Side-chain requirements of a minibinder against a Methanospirillum MJ1316 domain protein

The starting design is a helical minibinder of 93 residues, modelled with its first and third helices lying against the MJ1316 RNA cyclic group end recognition domain-containing protein from Methanospirillum. However reasonable they seem, the structures and binding effects described here are all computed, and none is measured.

The target sequence, which may be one domain of the protein, is: MRTTHRILLRIWYDPACDFSKVVIGYLNRGASGNCSTIHGSEVTRLENRYIVINHHFAYEEEVYIPYHRIWWITYDSRMIWSRTHR

The starting binder sequence is: SAELRRKIQEAELMLYAMMERILARYSNEVVRLSEEDAKRLLREAFEEEFEKLKEEVRRELGEEVVEELEFLKEFAFDELIENMRDVREEAAQ

In silico complex, binder last:
């Protein structure tokens, strides 16, 4: 299991945590700096290989972001994981 | 487009599976070698398998998907190395 997946699951199922305080930066070709963000409130579920998000409830379209694209994760604006050295 | 996005997802699953196979294949070596030598070994294996993957993806999914794989290449290798480090850490405990 990937570290990022494990971290997100820990927050997701911990009653002391609020997943809406999560922000995830991920690699997205063409975005500014090739990075986009997912806010925790957009996440509908955490699948084995993907974060599943629903953008603005428009037309019930789901987007799947693989955990391996993740650059960093913050919780309550504090960095809790990032890719080490490039 | 939704179709292109689905093809990219399929190719990323193939890339992930390729990385798992590489790490499994060299599981003994990555623990026994120095980190520098293990990384060099994994780089060589990754380059060879990545080229094979690109050709398969080009045939099955198209050149646009290959371009996304090329964009992801170094990012994916960094993940393979992080996974290698996890395996080494667990073996050392």
């Amino acid at each position: 299991m990937r570290t990022t997946h494990r971290i997100l699951l820990r927050i997701w199922y911990d009653p002391a945590c609020d997943f809406s305080k999560v922000v995830i930066g991920y690699l997205n070709r063409g975005a500014s700096g090739n990075c986009s963000t997912i806010h925790g409130s957009e996440v509908t579920r955490l699948e084995n290989r993907y974060i599943v998000i629903n953008h603005h409830f428009a037309y019930e379209e789901e987007v799947y972001i693989p955990y391996h694209r993740i650059w960093w994760i913050t919780y309550d604006s504090r960095m809790i994981w990032s890719r080490t050295h490039r | 487009s939704a179709e292109l996005r689905r093809k990219i997802q399929e190719a990323e699953l193939m890339l992930y599976a390729m990385m798992e196979r590489i790490l499994a294949r060299y599981s003994n070596e990555v623990v026994r070698l120095s980190e520098e030598d293990a990384k060099r070994l994994l780089r060589e294996a990754f380059e060879e398998e990545f080229e094979k993957l690109k050709e398969e993806v080009r045939r099955e999914l198209g050149e646009e998907v290959v371009e996304e794989l090329e964009f992801l290449k170094e990012f994916a290798f960094d993940e393979l190395i992080e996974n290698m480090r996890d395996v080494r850490e667990e073996a050392a405990q």

The binder covers an arginine-rich surface. On helix 1, Arg5 forms a salt bridge with target Glu61, Gln9 rests on target Tyr64, and Glu12 lies against target His68 while pairing with target Arg69. Binder Leu13 and Tyr16 both meet target Arg49, and Tyr16 also reaches target Arg2.

On helix 3, Glu67 and Glu68 pair with target Arg29, Glu68 also with target Arg69, and Glu79 with target Arg2 and Arg83. Between these acids, binder Phe71, Leu72 and Phe75 cover a patch that includes target Leu27, Arg69 and Trp71. Each mutant is made from and compared with the reference, the best design up to that point, which is initially the starting design.

1. The Phe71→Asn mutant is predicted to bind worse. In the reference, this helix 3 ring lies against target Leu27, Asn28, Arg29 and Asn34, whereas the mutant cannot be placed on the target with confidence. A small polar amide probably cannot replace the broad nonpolar face of phenylalanine. Phe71 is retained.

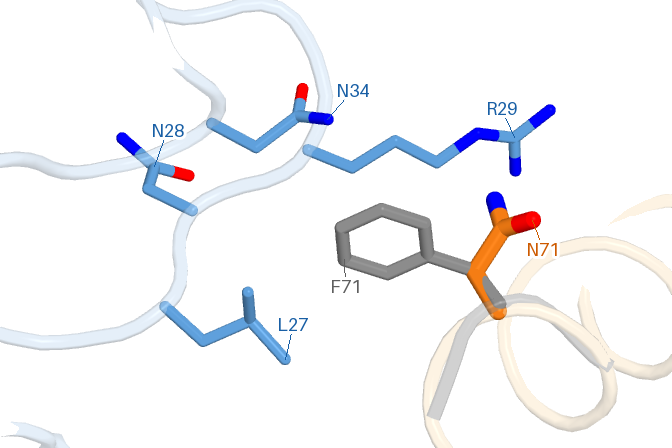
Phe71→Asn, overlaid on the reference pose near target Leu27, Asn28, Arg29 and Asn34, with the old side chain gray, the new one orange and target residues blue. Throughout, dashed lines are the polar contacts of just the one model drawn; the text goes by what most predictions agree on, which may be fewer bonds.

2. Phe75→Gln also ranks lower than the starting design. One turn along helix 3, this phenylalanine contacts target Leu27, His68, Arg69, Trp71 and Arg83. No reliable binding arrangement emerges with glutamine, which suggests that the target's leucine, tryptophan and arginine stems need a hydrophobic partner.

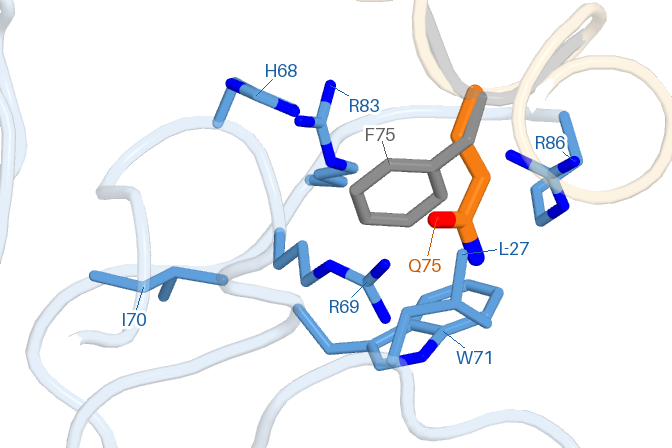
Phe75→Gln, overlaid on the reference pose among target Leu27, His68, Arg69, Trp71 and Arg83.

3. With Leu72→Val, the modelled interface improves. Both side chains rest on target Arg69, so the local contacts do not explain the gain. Further along helix 3, binder Asp78 takes over from Glu79 as the salt-bridge partner of target Arg83, and binder Asp86 pairs with target Arg6. The smaller residue may let the helix settle differently. This mutant becomes the reference.

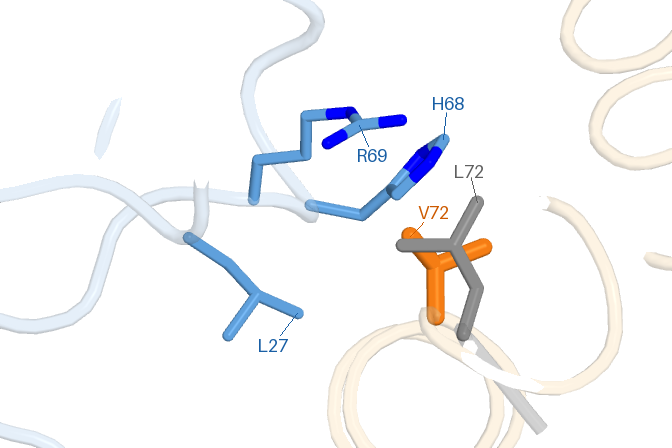
Leu72→Val beside target Leu27, His68 and Arg69.

4. Glu12→His ranks far lower than the new reference. The helix 1 glutamate lies against target Pro66 and His68, hydrogen-bonds to that histidine and forms a salt bridge with target Arg69. The mutant's placement is uncertain. A bulky, largely neutral imidazole is presumably a poor substitute for a negative charge next to the arginine.

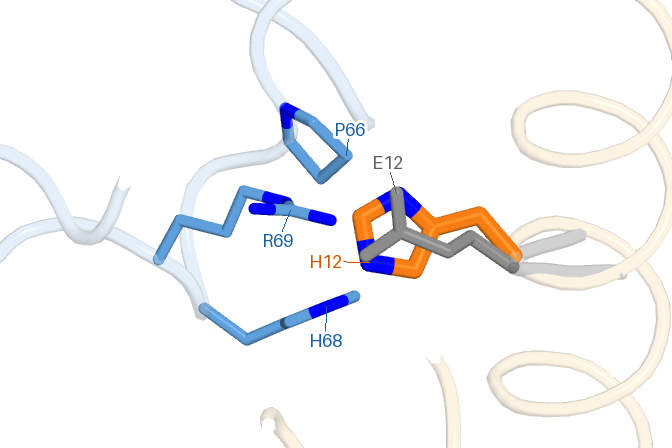
Glu12→His, superimposed on the reference pose with target Pro66, His68 and Arg69.

5. Glu12→Asp, at the same position, is predicted to bind far better. Aspartate keeps the glutamate's packing, hydrogen bond and salt bridge, and now also packs against target Arg69. Binder Gln9 gains a hydrogen bond to the backbone of target Tyr64, and binder Leu15 and Met19 meet target His68, although some helix 3 contacts lapse, including the bridge from Asp78 to target Arg83. Holding the same charge on a chain one methylene shorter may draw helix 1 closer. The edit is carried forward with Val72.

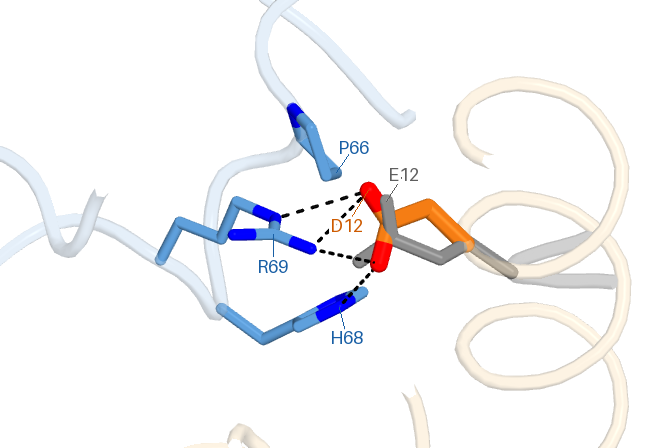
Glu12→Asp with target Pro66, His68 and Arg69.

6. The modelled interface improves with Ala17→Ile. Alanine on helix 1 only grazes target Arg49, while isoleucine packs against it, plausibly using the hydrocarbon part of the arginine as a nonpolar surface. Binder Glu20 also reaches that arginine, binder Asp78 pairs with target Arg86, and binder Glu79 meets target Tyr67. The reference now carries Asp12, Ile17 and Val72.

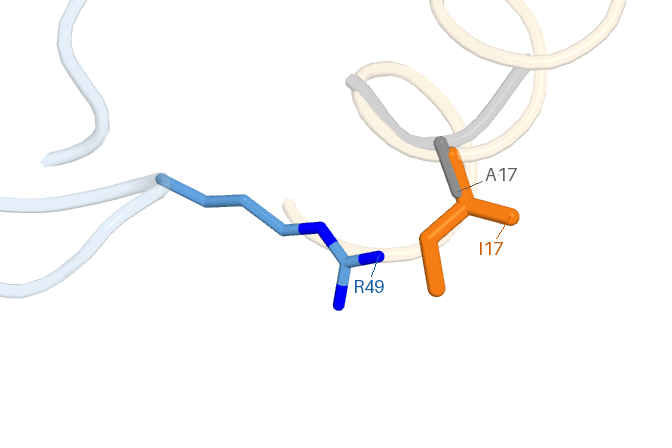
Ala17→Ile next to target Arg49.

7. Phe75→Trp is predicted to bind far worse. Phenylalanine in this reference contacts target Leu27, Arg69, Trp71 and Arg86. Tryptophan exchanges Arg86 for target Arg83 and adds a hydrogen bond to the backbone of target His68. On helix 1, however, Asp12, Leu15 and Glu20 lose their packing against target Arg69, His68 and Arg49, respectively. The larger ring seems to be accommodated at the expense of the other helix.

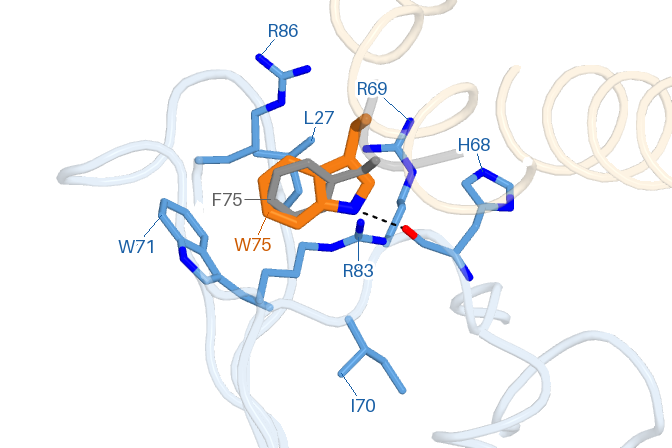
Phe75→Trp among target Leu27, His68, Arg69, Trp71, Arg83 and Arg86.

8. Phe75→Gln, now made in the current reference, ranks far lower. This time the glutamine can be placed, and it hydrogen-bonds to the backbone of target His68, Arg69 and Ile70, but it lacks the ring's contacts with target Trp71 and Arg86. Among other shifts, binder Gln9 loses its backbone hydrogen bond and Ile17 leaves target Arg49. Polar groups must shed water to pair at an interface, so the new bonds may repay little of the lost packing.

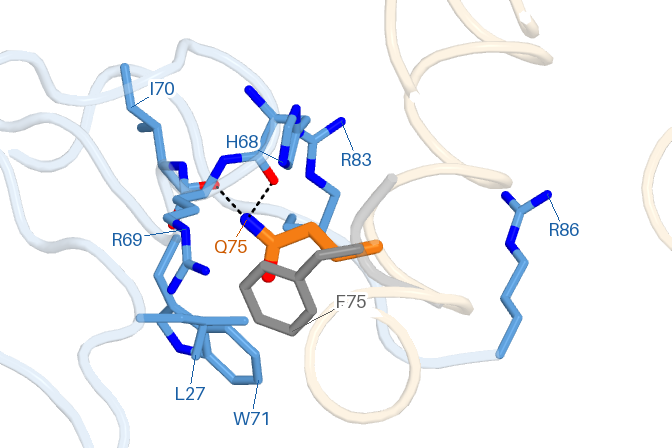
Phe75→Gln with target Leu27, His68, Arg69, Ile70, Trp71 and Arg86.

9. On the reversion Asp12→Glu, the modelled interface deteriorates sharply. Glutamate still hydrogen-bonds to target His68 and pairs with target Arg69, but no longer packs against the latter. Binder Tyr16 gains contacts with target Pro66 and Tyr67, yet the Gln9 hydrogen bond disappears, as does the packing of binder Leu15 and Ile17. Together with mutant 5, this suggests that the length of the acid governs how helix 1 sits. Asp12 stays.

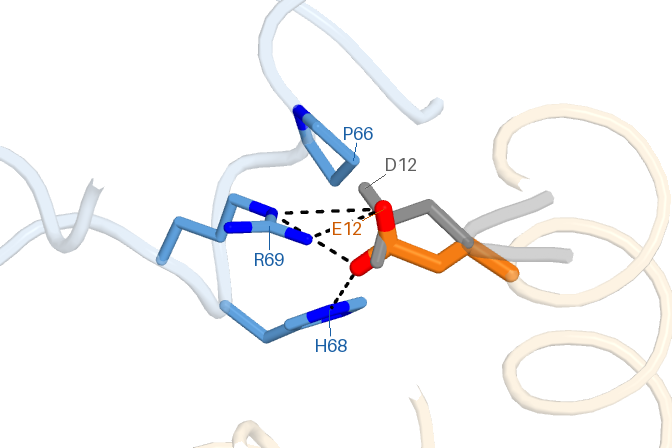
Asp12→Glu beside target Pro66, His68 and Arg69.

10. The charge reversal Glu79→Arg ranks about level with the reference. Glutamate contacts target Tyr67 and His68 and pairs with target Arg83. Arginine instead lies against target Met1, His68 and Trp81, and hydrogen-bonds to target Thr4 and the backbone of Tyr67 and Ile70. These gains may offset the loss of its own salt bridge and of that between binder Glu67 and target Arg29. The edit is not carried forward.

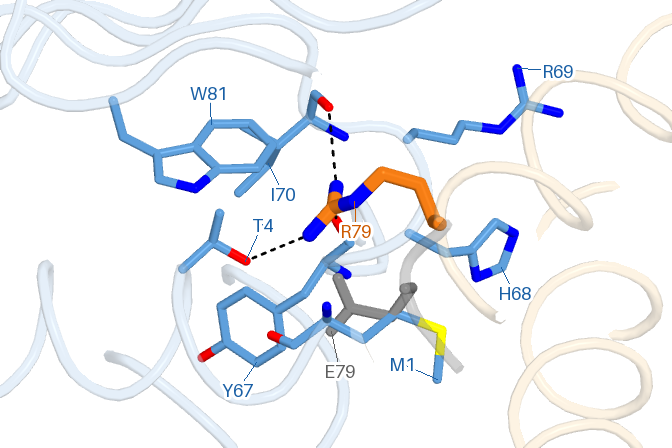
Glu79→Arg among target Met1, Thr4, Tyr67, His68, Ile70 and Trp81.

11. The Ala76→Gln mutant is predicted to bind much worse. The alanine methyl group on helix 3 sits directly against target His68, and with glutamine no dependable model of the complex is obtained. The likely reason is that the gap between helix and histidine is too narrow for a longer side chain.

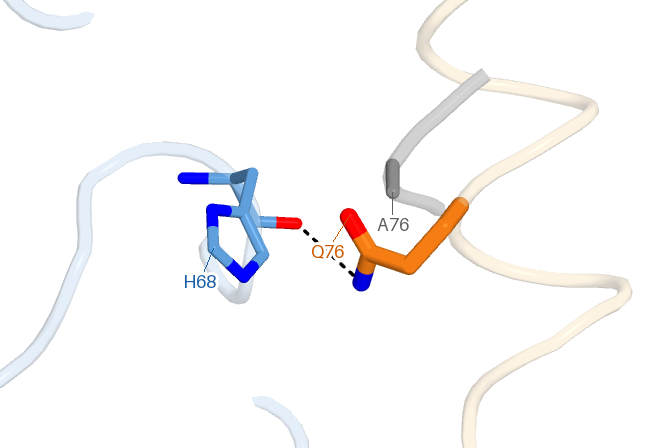
Ala76→Gln, overlaid on the reference pose next to target His68.

12. Glu67→Arg ranks lower. The glutamate on helix 3 forms a salt bridge with target Arg29, whereas arginine hardly contacts it, as expected of like charges. Neighbouring binder Glu68 picks up a bridge to Arg29, apparently without making good the loss, and binder Glu79 parts from target Tyr67.

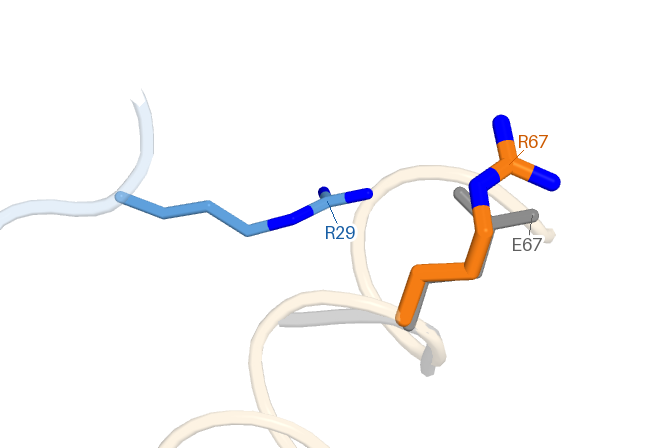
Glu67→Arg near target Arg29.

13. With Ala76→Leu, the modelled interface deteriorates greatly. Leucine still touches target His68, and binder Glu79 gains a salt bridge with target Arg2, but binder Leu15 loses the histidine and Gln9 loses both its packing and its hydrogen bond at target Tyr64. Since polar and nonpolar replacements both fare badly, size is the probable cause, with the extra bulk displacing helix 1.

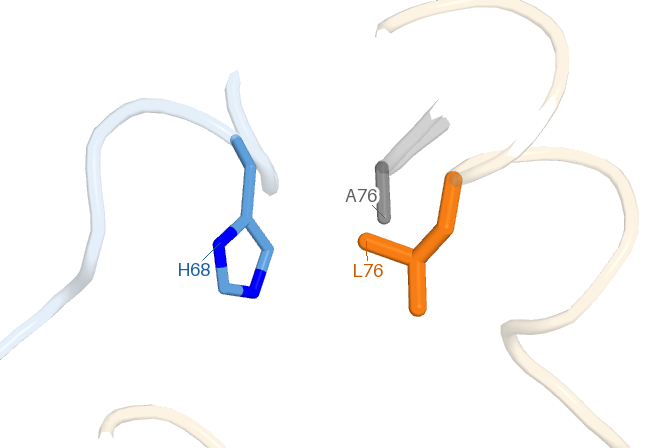
Ala76→Leu beside target His68.

14. Asp86→Gly is predicted to bind worse. Near the end of helix 3, the aspartate rests on target Thr3 and pairs with target Arg6, while glycine makes no persistent contact. Binder Phe75 and Glu79 also lose target Arg86 and Tyr67, respectively. The missing salt bridge is a plausible cause, and the low helix propensity of glycine may contribute.

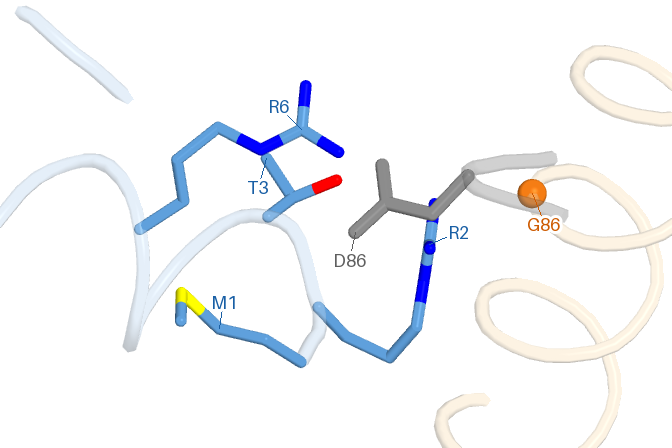
Asp86→Gly with target Met1, Arg2, Thr3 and Arg6.

15. The Glu68→Gln mutant ranks far below the reference. Binder Glu68 lies along target Arg29 and forms a salt bridge with target Arg69, and with the amide the binder has no well-defined position on the target. Because glutamine nearly preserves the size and shape of glutamate, the result points to the negative charge as the important property.

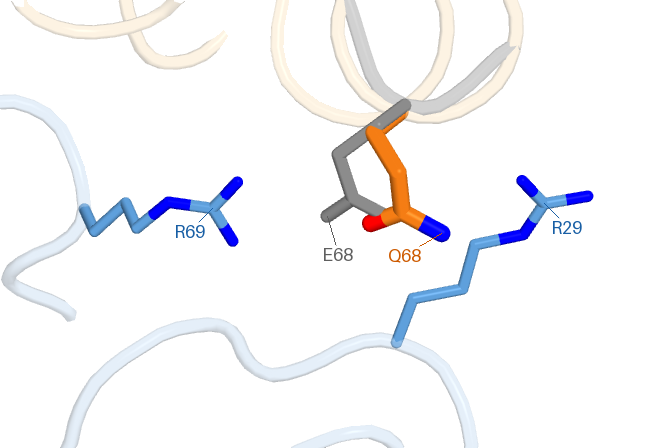
Glu68→Gln, superimposed on the reference pose with target Arg29 and Arg69.

16. The modelled interface deteriorates with Glu67→Trp. The salt bridge to target Arg29 goes, and the indole finds no lasting partner. As in mutant 12, binder Glu68 pairs with that arginine and Glu79 loses target Tyr67. The similar response to two very different residues suggests that removal of the acid accounts for the cost.

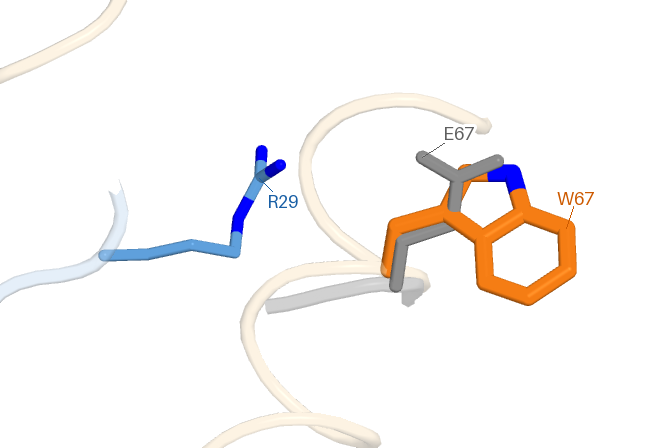
Glu67→Trp near target Arg29.

17. Phe75→Tyr is predicted to bind far worse. Tyrosine keeps target Leu27 and Trp71 and reaches target Arg83, but gives up target Arg69 and Arg86. Binder Phe71 and Val72 both lose contact with target Leu27 as well. The added hydroxyl needs space and a polar partner, and may shift the ring enough to loosen the surrounding hydrophobic cluster.

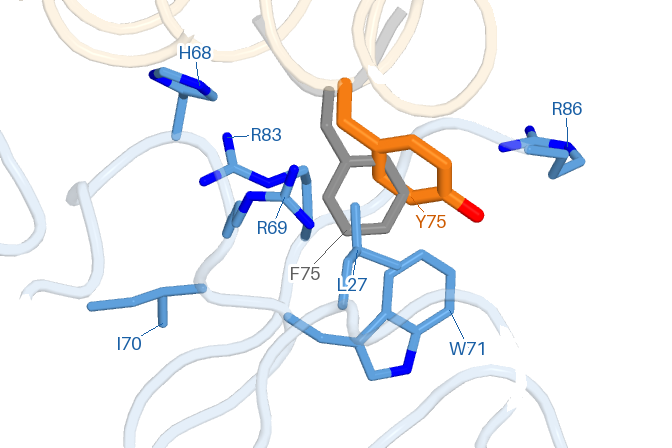
Phe75→Tyr among target Leu27, Arg69, Trp71, Arg83 and Arg86.

18. Glu68→Tyr ranks much lower. In place of an acid that touches target Arg29 and pairs with target Arg69, the binder presents a neutral ring, and the complex cannot be modelled with confidence. Tyrosine can stack against arginine, but here, as with glutamine, the lost charge appears to dominate.

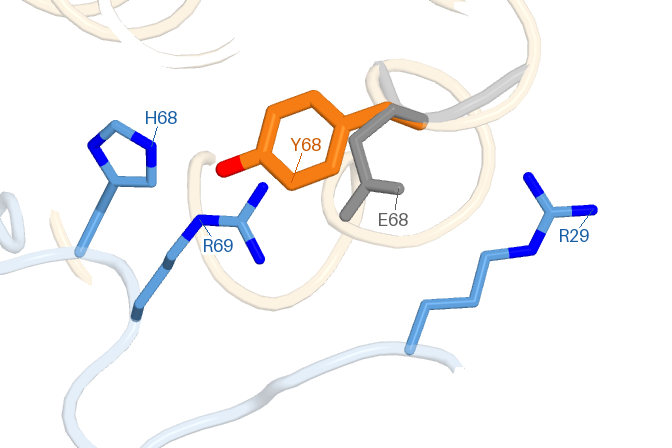
Glu68→Tyr, overlaid on the reference pose with target Arg29, His68 and Arg69.

19. With Gln9→Asp, the binder is predicted to bind much worse. Glutamine on helix 1 packs against target Tyr64 and hydrogen-bonds to its backbone, whereas aspartate scarcely reaches it. Binder Asp78 and Glu79 also lose packing against target Arg83 and Tyr67, respectively. Aspartate is shorter and lacks the amide's hydrogen-bond donor, and either difference could be responsible. The reference is unchanged.

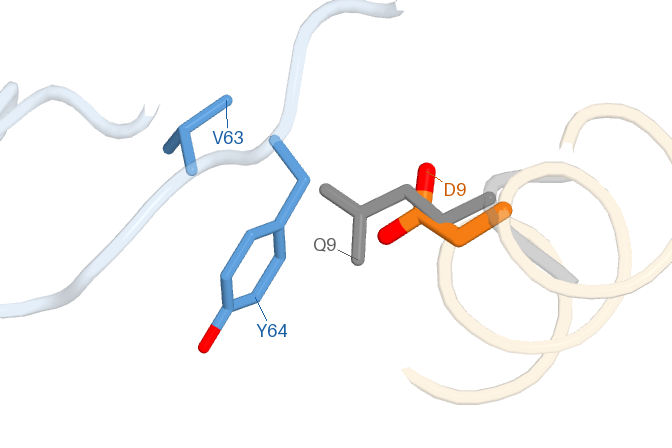
Gln9→Asp beside target Val63 and Tyr64.

The best design overall is mutant 6, which carries Glu12→Asp/Ala17→Ile/Leu72→Val. It ranks far higher than the starting design, and its interface is predicted with confidence.

Its sequence is: SAELRRKIQEADLMLYIMMERILARYSNEVVRLSEEDAKRLLREAFEEEFEKLKEEVRRELGEEVVEELEFVKEFAFDELIENMRDVREEAAQ

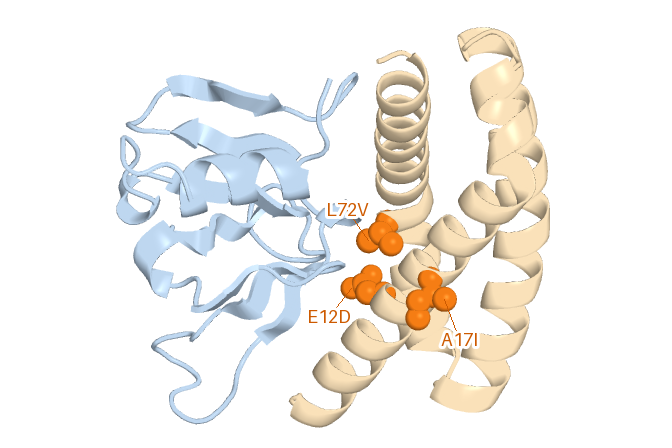
The whole final complex, with the target pale blue, the binder pale orange and the side chains of Glu12→Asp/Ala17→Ile/Leu72→Val as orange spheres.

The predictions favor a binder that fits two helices closely around target His68 and Arg69. On helix 1, position 12 calls for aspartate, which engages both residues and ranks far above the longer glutamate; histidine there also fares badly. Gln9 supplies an amide that reaches the backbone of target Tyr64, and isoleucine is preferred to alanine at position 17, against target Arg49.

On helix 3, the predictions favor a hydrophobic cluster of Phe71, Val72 and Phe75 over target Leu27, with Phe75 extending to target Trp71, and a small alanine at position 76 against target His68. Acids flank this cluster. Binder Glu68, paired with target Arg69, is the most sensitive of those tested, while Glu67 and Asp86 help at target Arg29 and Arg6. Binder position 79 is more permissive, accepting glutamate or arginine through different contacts.

The changes to avoid are loss of the acids at binder positions 12, 67, 68 and 86, a short acid at position 9, a small polar residue at 71, added bulk at 76, and a larger or more polar residue at 75. Extra local hydrogen bonds do not guarantee better predicted binding, particularly when helix 1 loses its contacts in exchange.